# Side-chain edits in a minibinder against a bacterial GFA family protein

Target, a bacterial GFA family protein: MKKKSGSCQCGNLKYEIDGENLGLGICYCTECQKLSSGIATYSLVIKRSSFKLLSGTLKQWERSSDNGNRNIGNFCPECGNRIYHENPETPDIIRVKAGKLEDGSKLEPDMHIWLRSAPSWVKVPEGAMAYQTQPSVEKIVKYINELRAKKQS

Starting binder: SERERERERQRERDRPRVERIMAEIEPLTAAELLLAAMALDILQAAQPKDSEFLMMAFRAVFEEAEERQREEEAAQ

Folding the sequences together gives this model.
């Protein structure tokens, strides 16, 4: 596995990801459009142990939640660039907000949610998990089992 | 606290759902379990009404993925 690196927009924060990621999700919901000032956010889900901050100091912010669900945002205090989100109740993983990594790799999402809110020109590649809103857990498990069966055939 | 006791009762109600998921993922590889864990984390972060169940499912799937990964590494 090749190490991946990234930085905030101003360069004050530099980080490295070393290890296998869990996958890449993209959310098109309206809250994610606000966060990105674009059409969606990418979340590269990795083990916390794979993330290393090489320079700079992160600042945290947490949006209020009606249901008590925790979603802490970590960002550069100098330029505001969001680096990763986390839920302290699931501390083993983090969601890196990486739209581009410096290793040159093209980041292709494994899962798309809230396509109902996406601009009409967005196309989802064949084979990706893709949902107009959010799938049930049972649908996700079924999909992964079907992918495994195709690979074995 | 009463909030913590209510969360515990909800976890007990959700346990059969998690057990059914764990049975369905039994044939998956560590890499496939990690993909499932990613999906569960994304759903949990999107603030679904069922967040406690999603966190339980994530923990169970992720722990299983890590166990199978250790077994695969030990066999190399």
């Amino acid at each position: 596995m090749k190490k991946k690196s990234g930085s905030c927009q101003c360069g004050n924060l530099k980080y490295e990801i070393d290890g296998e990621n869990l996958g890449l999700g993209i959310c098109y919901c309206t809250e994610c459009q606000k966060l990105s000032s674009g059409i969606a956010t990418y979340s590269l889900v990795i083990k916390r142990s794979s993330f290393k901050l090489l320079s700079g100091t992160l600042k945290q912010w947490e949006r209020s939640s009606d249901n008590g669900n925790r979603n802490i945002g970590n960002f550069c205090p100098e330029c505001g660039n969001r680096i990763y989100h986390e839920n302290p109740e699931t501390p083993d993983i983090i969601r890196v907000k990486a739209g581009k990594l410096e290793d040159g790799s093209k980041l292709e999402p494994d899962m798309h949610i809230w396509l109902r809110s996406a601009p009409s020109w967005v196309k989802v590649p064949e084979g990706a998990m893709a949902y107009q809103t959010q799938p049930s857990v049972e649908k996700i498990v079924k999909y992964i089992n079907e992918l495994r069966a195709k690979k074995q055939s | 606290s009463e909030r913590e006791r209510e969360r515990e009762r909800q976890r007990e109600r959700d346990r059969p759902r998690v057990e059914r998921i764990m049975a369905e993922i039994e044939p998956l590889t560590a890499a496939e379990l990690l993909l499932a864990a990613m999906a569960l984390d994304i759903l949990q972060a999107a603030q679904p009404k069922d967040s406690e169940f999603l966190m339980m499912a994530f923990r169970a799937v992720f722990e299983e993925a890590e166990e199978r990964q250790r077994e695969e590494e030990a066999a190399q």

All structures and effects on binding were computed with a model rather than measured.

## The binder's first two helices and their connecting loop

For the M38F, A39P variant, the predicted strength of binding fell sharply from that of the starting design, which remained the reference. In the binder's central helix, M38 had rested against target L22, G23 and V45, and A39 against target M111 and I140. The variant could not be placed reliably. Proline may have disrupted the helix, although the edits were not separated.

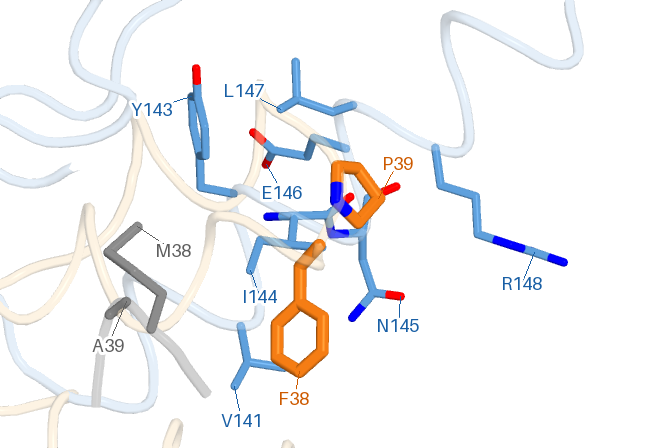
M38F and A39P are overlaid on the earlier pose with target residues including V141, I144 and R148 (old side chains gray, new ones orange, target residues blue). These views use one predicted model apiece and draw its polar contacts as dashes; the text goes by what most predictions agree on, which may be fewer bonds.

With E24W and L28W, predicted binding improved relative to the reference. Binder W24 exchanged a backbone hydrogen bond to target N145 for packing against E138 and V141. Binder W28 kept the leucine's contacts with target I144 and N145, reached V141 and R148, and hydrogen-bonded to N145. Broader coverage of this target helix probably helped, and the variant became the reference.

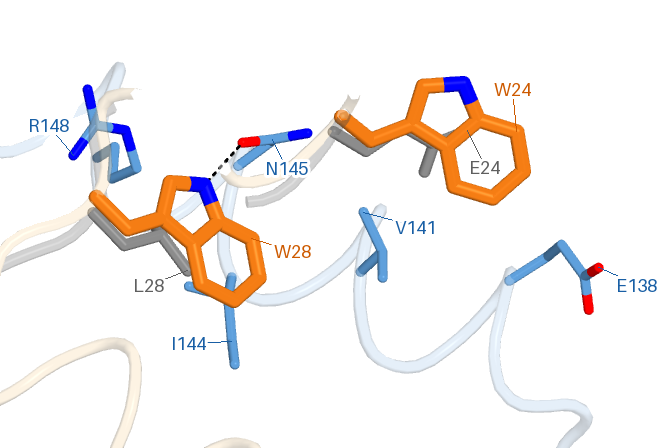
E24W and L28W are shown with target E138, V141, I144, N145 and R148.

## The binder's central and third helices

It seemed that E52Y, when placed in the reference, was highly unfavorable to modelled binding. Binder E52 had lain near the like charge of target E89, so removing it might have been expected to help. No dependable pose emerged, and the contacts did not explain the loss.

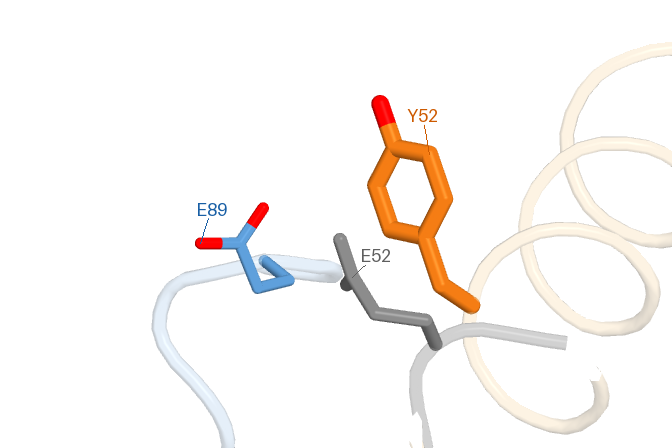
E52Y is shown with target E89.

Evaluating Q44E with A45L suggested far poorer predicted binding. Binder Q44 had formed hydrogen bonds with target N69 and N87, while A45 lay against target R95. The variant's placement was uncertain. Glutamate lacks the amide's hydrogen-bond donor and leucine needs more room than alanine, so either edit could have been responsible.

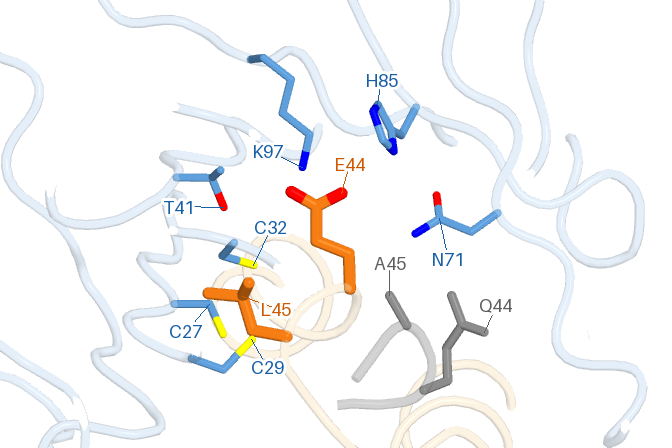
Q44E and A45L are overlaid on the earlier pose with target residues including T41, N71, H85 and K97.

Carrying A39W and D41Y, the binder was predicted to be much weaker than the reference. Binder W39 reached beyond target M111 and I140 to M129 and Y143. Binder Y41 gained a hydrogen bond to the backbone of target I93 but lost the aspartate's salt bridge with R95. The missing charge pair, or crowding at binder position 39, may have outweighed the added contacts.

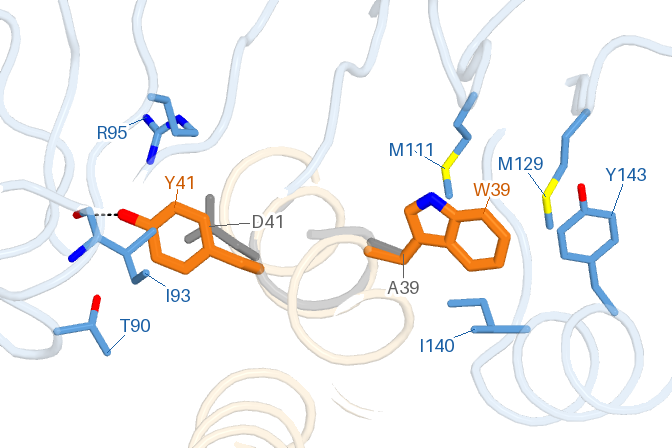
A39W and D41Y are shown with target residues including I93, R95, M111, M129 and Y143.

For the L35K variant, computed binding strength shrank greatly. Binder L35 had nestled against target D110, M129 and I144, whereas lysine offered only a salt bridge with D110. The charge pair was apparently a poor substitute for nonpolar packing.

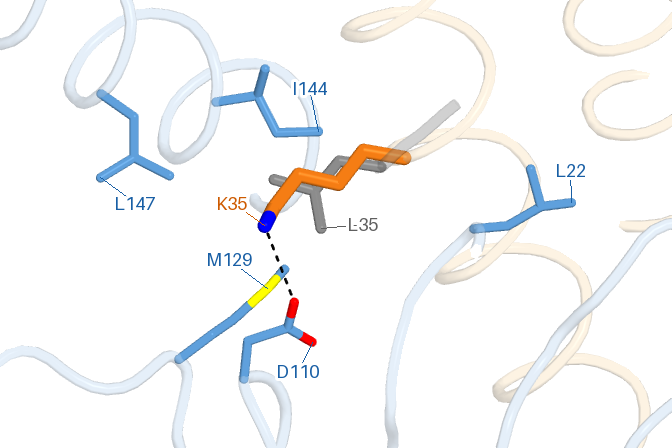
L35K is shown with target L22, D110, M129, I144 and L147.

With L34Y and M38S, predicted binding persisted about unchanged, and the reference was retained. Binder Y34 still touched target L22 and added packing and a hydrogen bond with K47. Binder S38 kept the methionine's contacts with target L22 and V45 but lost G23 and M111. The edits either offset each other or each mattered little.

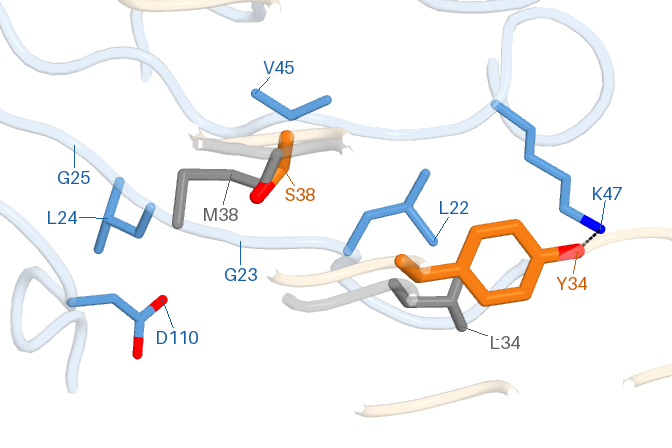
L34Y and M38S are shown with target residues including L22, G23, V45 and K47.

## The target's loops at N67 and E89

Placed in the reference, D50R appeared favorable to predicted binding. Binder D50 had made no lasting contact with the target. Arginine lay along target G68, N69 and E89 and formed a salt bridge with E89, while its backbone hydrogen-bonded to that of N67. A long, positive side chain seemed to anchor the binder's loop beside the acidic residue. This variant became the reference.

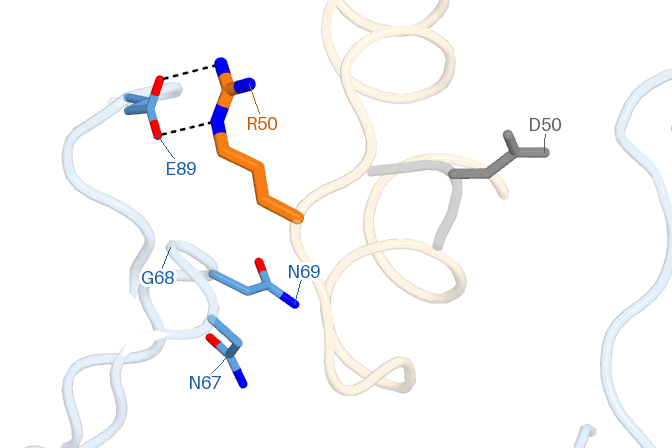
D50R is shown with target N67, G68, N69 and E89, with the old binder overlaid on the new pose.

## The target's helix around V141

Modelling W24Y suggested far poorer binding to the target. Binder W24 had covered target E138 and V141, but the tyrosine variant had no reliable pose. The earlier contacts did not explain so large a loss from exchanging aromatic rings.

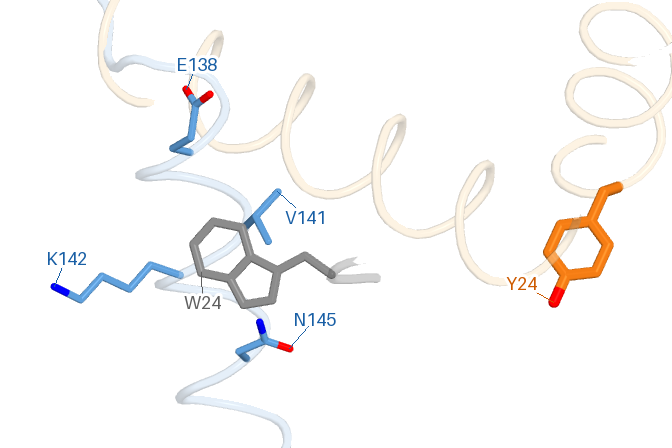
W24Y is overlaid on the earlier pose with target E138, V141, K142 and N145.

Carrying W24E and A36L, the binder was predicted to be stronger than the reference, and replaced it. The restored binder E24 gave up target E138, still touched V141 and hydrogen-bonded to N145. Binder A36 had only grazed target I144, whereas leucine packed against I140 and V141. Filling this nonpolar space plausibly helped, although neither edit was tested alone. Tryptophan at binder position 24 was evidently dispensable in this setting.

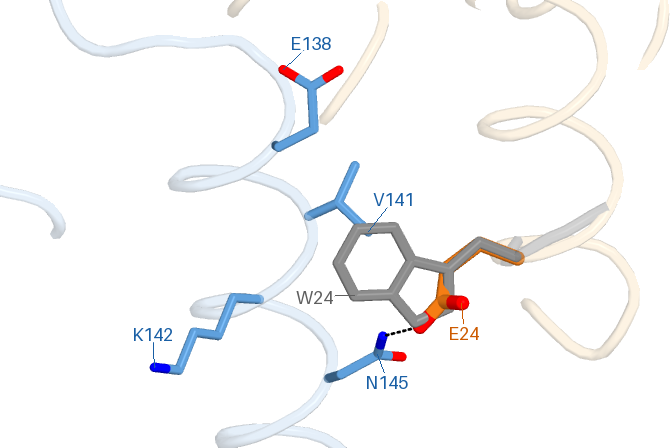
W24E is shown with target E138, V141, K142 and N145.

For the W28Q, L54K variant, expected binding strength dropped steeply. Binder W28 had spanned target V141, I144, N145 and R148, while L54 only brushed target Q134 and V137. No trustworthy pose was obtained. Loss of the broad indole surface was a plausible cause, but so was a new charge near the target's nonpolar V137.

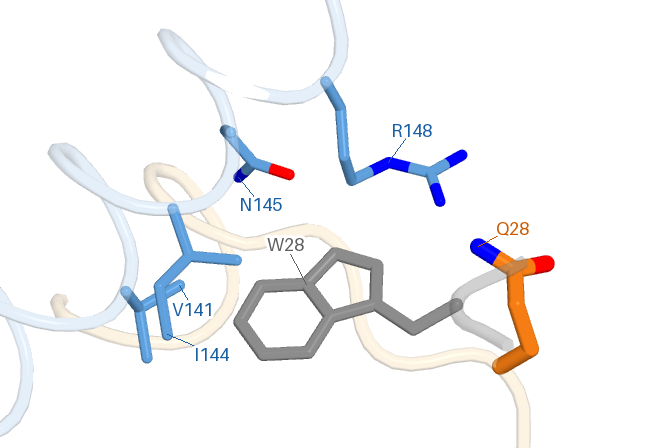
W28Q is overlaid on the earlier pose with target V141, I144, N145 and R148.

With I21F and F58M, computed binding deteriorated relative to the reference. Binder F21 reached target V141 as well as V137, and binder M58 kept the phenylalanine's contacts with target T90 and I93. However, binder R17 lost its salt bridge with target E138, E24 its hydrogen bond to target N145, and I25 its contact with target V141. The new ring may have displaced its neighbors, though a cost from F58M could not be excluded.

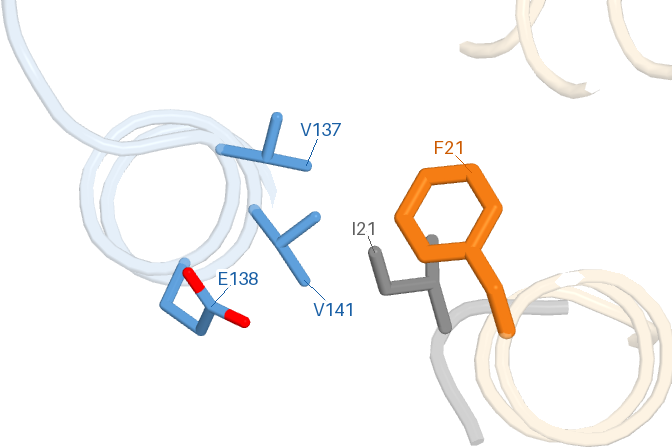
I21F is shown with target V137, E138 and V141.

## The target's strands and neighboring loops

On its own in the reference, L34Y seemed inconsequential for predicted binding. Tyrosine again kept target L22 and hydrogen-bonded to K47, but binder F62 lost contact with that lysine and binder Q69 lost its hydrogen bond to target E20. The edit apparently traded contacts without a net gain.

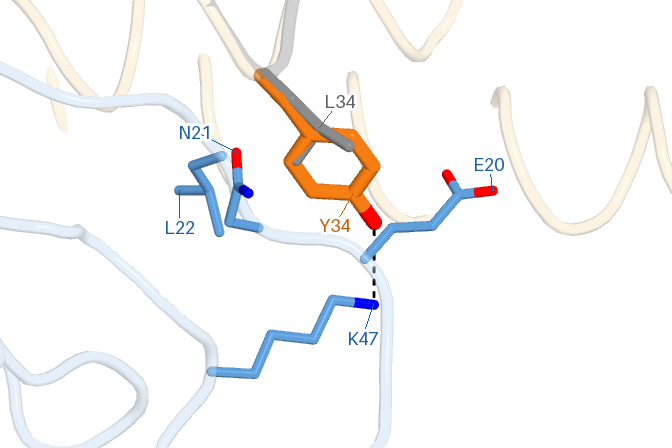
L34Y is shown with target E20, N21, L22 and K47.

Evaluating M38S with L40I suggested essentially unchanged modelled binding. Binder S38 retained target L22 and V45 while giving up G23, L24 and M111, and binder I40 met target V137 as leucine had. Serine's tolerance in a second pairing implied that the methionine's wider reach was not essential.

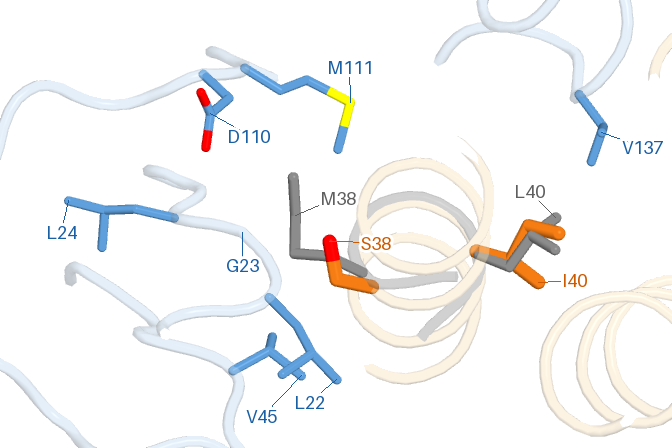
M38S and L40I are shown with target residues including L22, V45, M111 and V137.

Carrying P48S and E66Q, the binder was expected to be little different from the reference. Binder S48 made a backbone hydrogen bond to target N67, which proline had scarcely reached, while binder Q66 lost the glutamate's salt bridge with target K47. These changes were presumably minor or mutually compensating.

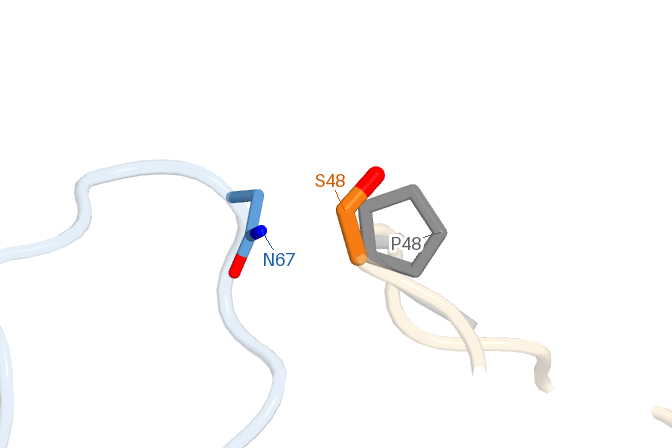
P48S is shown with target N67.

For the E24Q, M55R variant, predicted binding strength held about level. Binder Q24 stayed against target V141 but lost the hydrogen bond to N145. Binder M55 had touched target E89 and T90, whereas arginine formed a salt bridge with E89 and a hydrogen bond to N69. Since binder R50 already paired with that glutamate, another arginine may have had little to add.

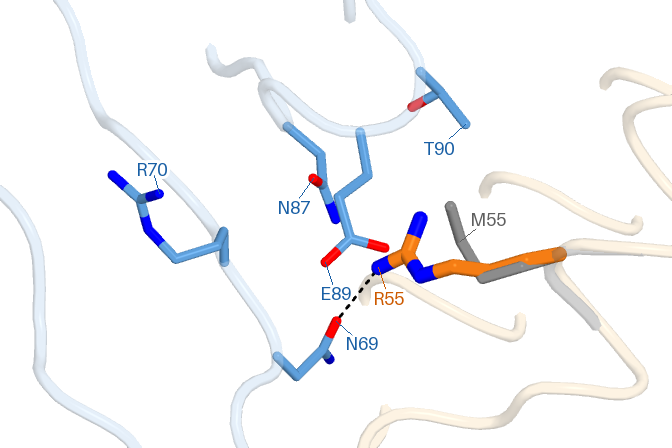
M55R is shown with target N69, R70, N87, E89 and T90.

With L40I and L43S, computed binding remained close to that of the reference, which was kept. Binder I40 again preserved the contact with target V137. Binder L43 had packed against target I113, Q134, P135 and I140, all of which serine merely skimmed. The contacts did not explain why this loss cost so little.

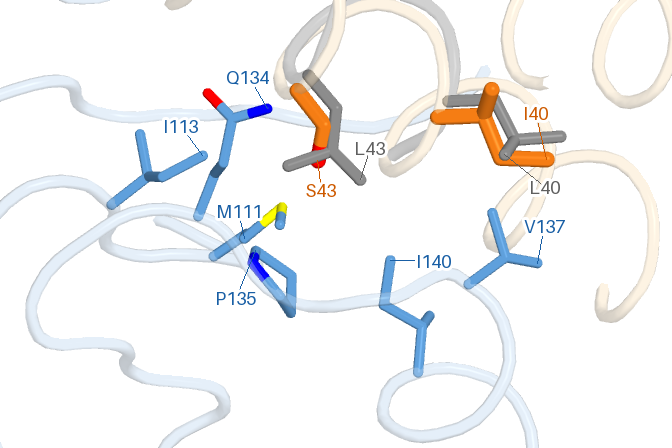
L40I and L43S are shown with target M111, I113, Q134, P135, V137 and I140.

## The interface as a whole

The best design combined L28W, A36L and D50R, with binder position 24 returned to glutamate, and was predicted to bind far better than the start.

Final binder: SERERERERQRERDRPRVERIMAEIEPWTAAELLLLAMALDILQAAQPKRSEFLMMAFRAVFEEAEERQREEEAAQ

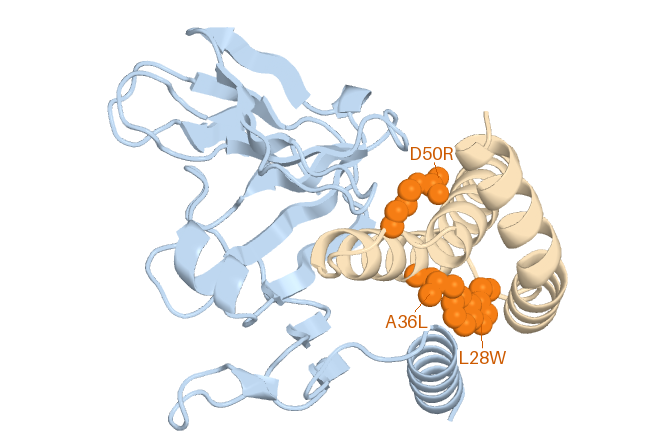
The final complex is shown with the target in pale blue, the binder in pale orange and side chains that differ from the start as orange spheres.

The predictions favored nonpolar coverage of the target helix from V137 to R148, with a broad aromatic side chain at binder position 28 and leucines at 35 and 36, although the gains involving 28 and 36 came from paired edits. They also favored arginine at binder position 50, facing target E89. The best design retained alanines at binder positions 39 and 45, glutamine at 44, and aspartate at 41 opposite target R95. Binder positions 34, 40, 43, 48, 55 and 66 accepted the replacements tried, as did 38 when given serine.

The predictions argued most directly against lysine at binder position 35 and tyrosine at 24 or 52. Paired edits also counseled against proline or bulk at 39, tyrosine at 41, and the combinations Q44E with A45L, W28Q with L54K, and I21F with F58M. Overall, they favored adding packing or a complementary charge where there was room, while preserving the nonpolar contacts already made with the target's helix.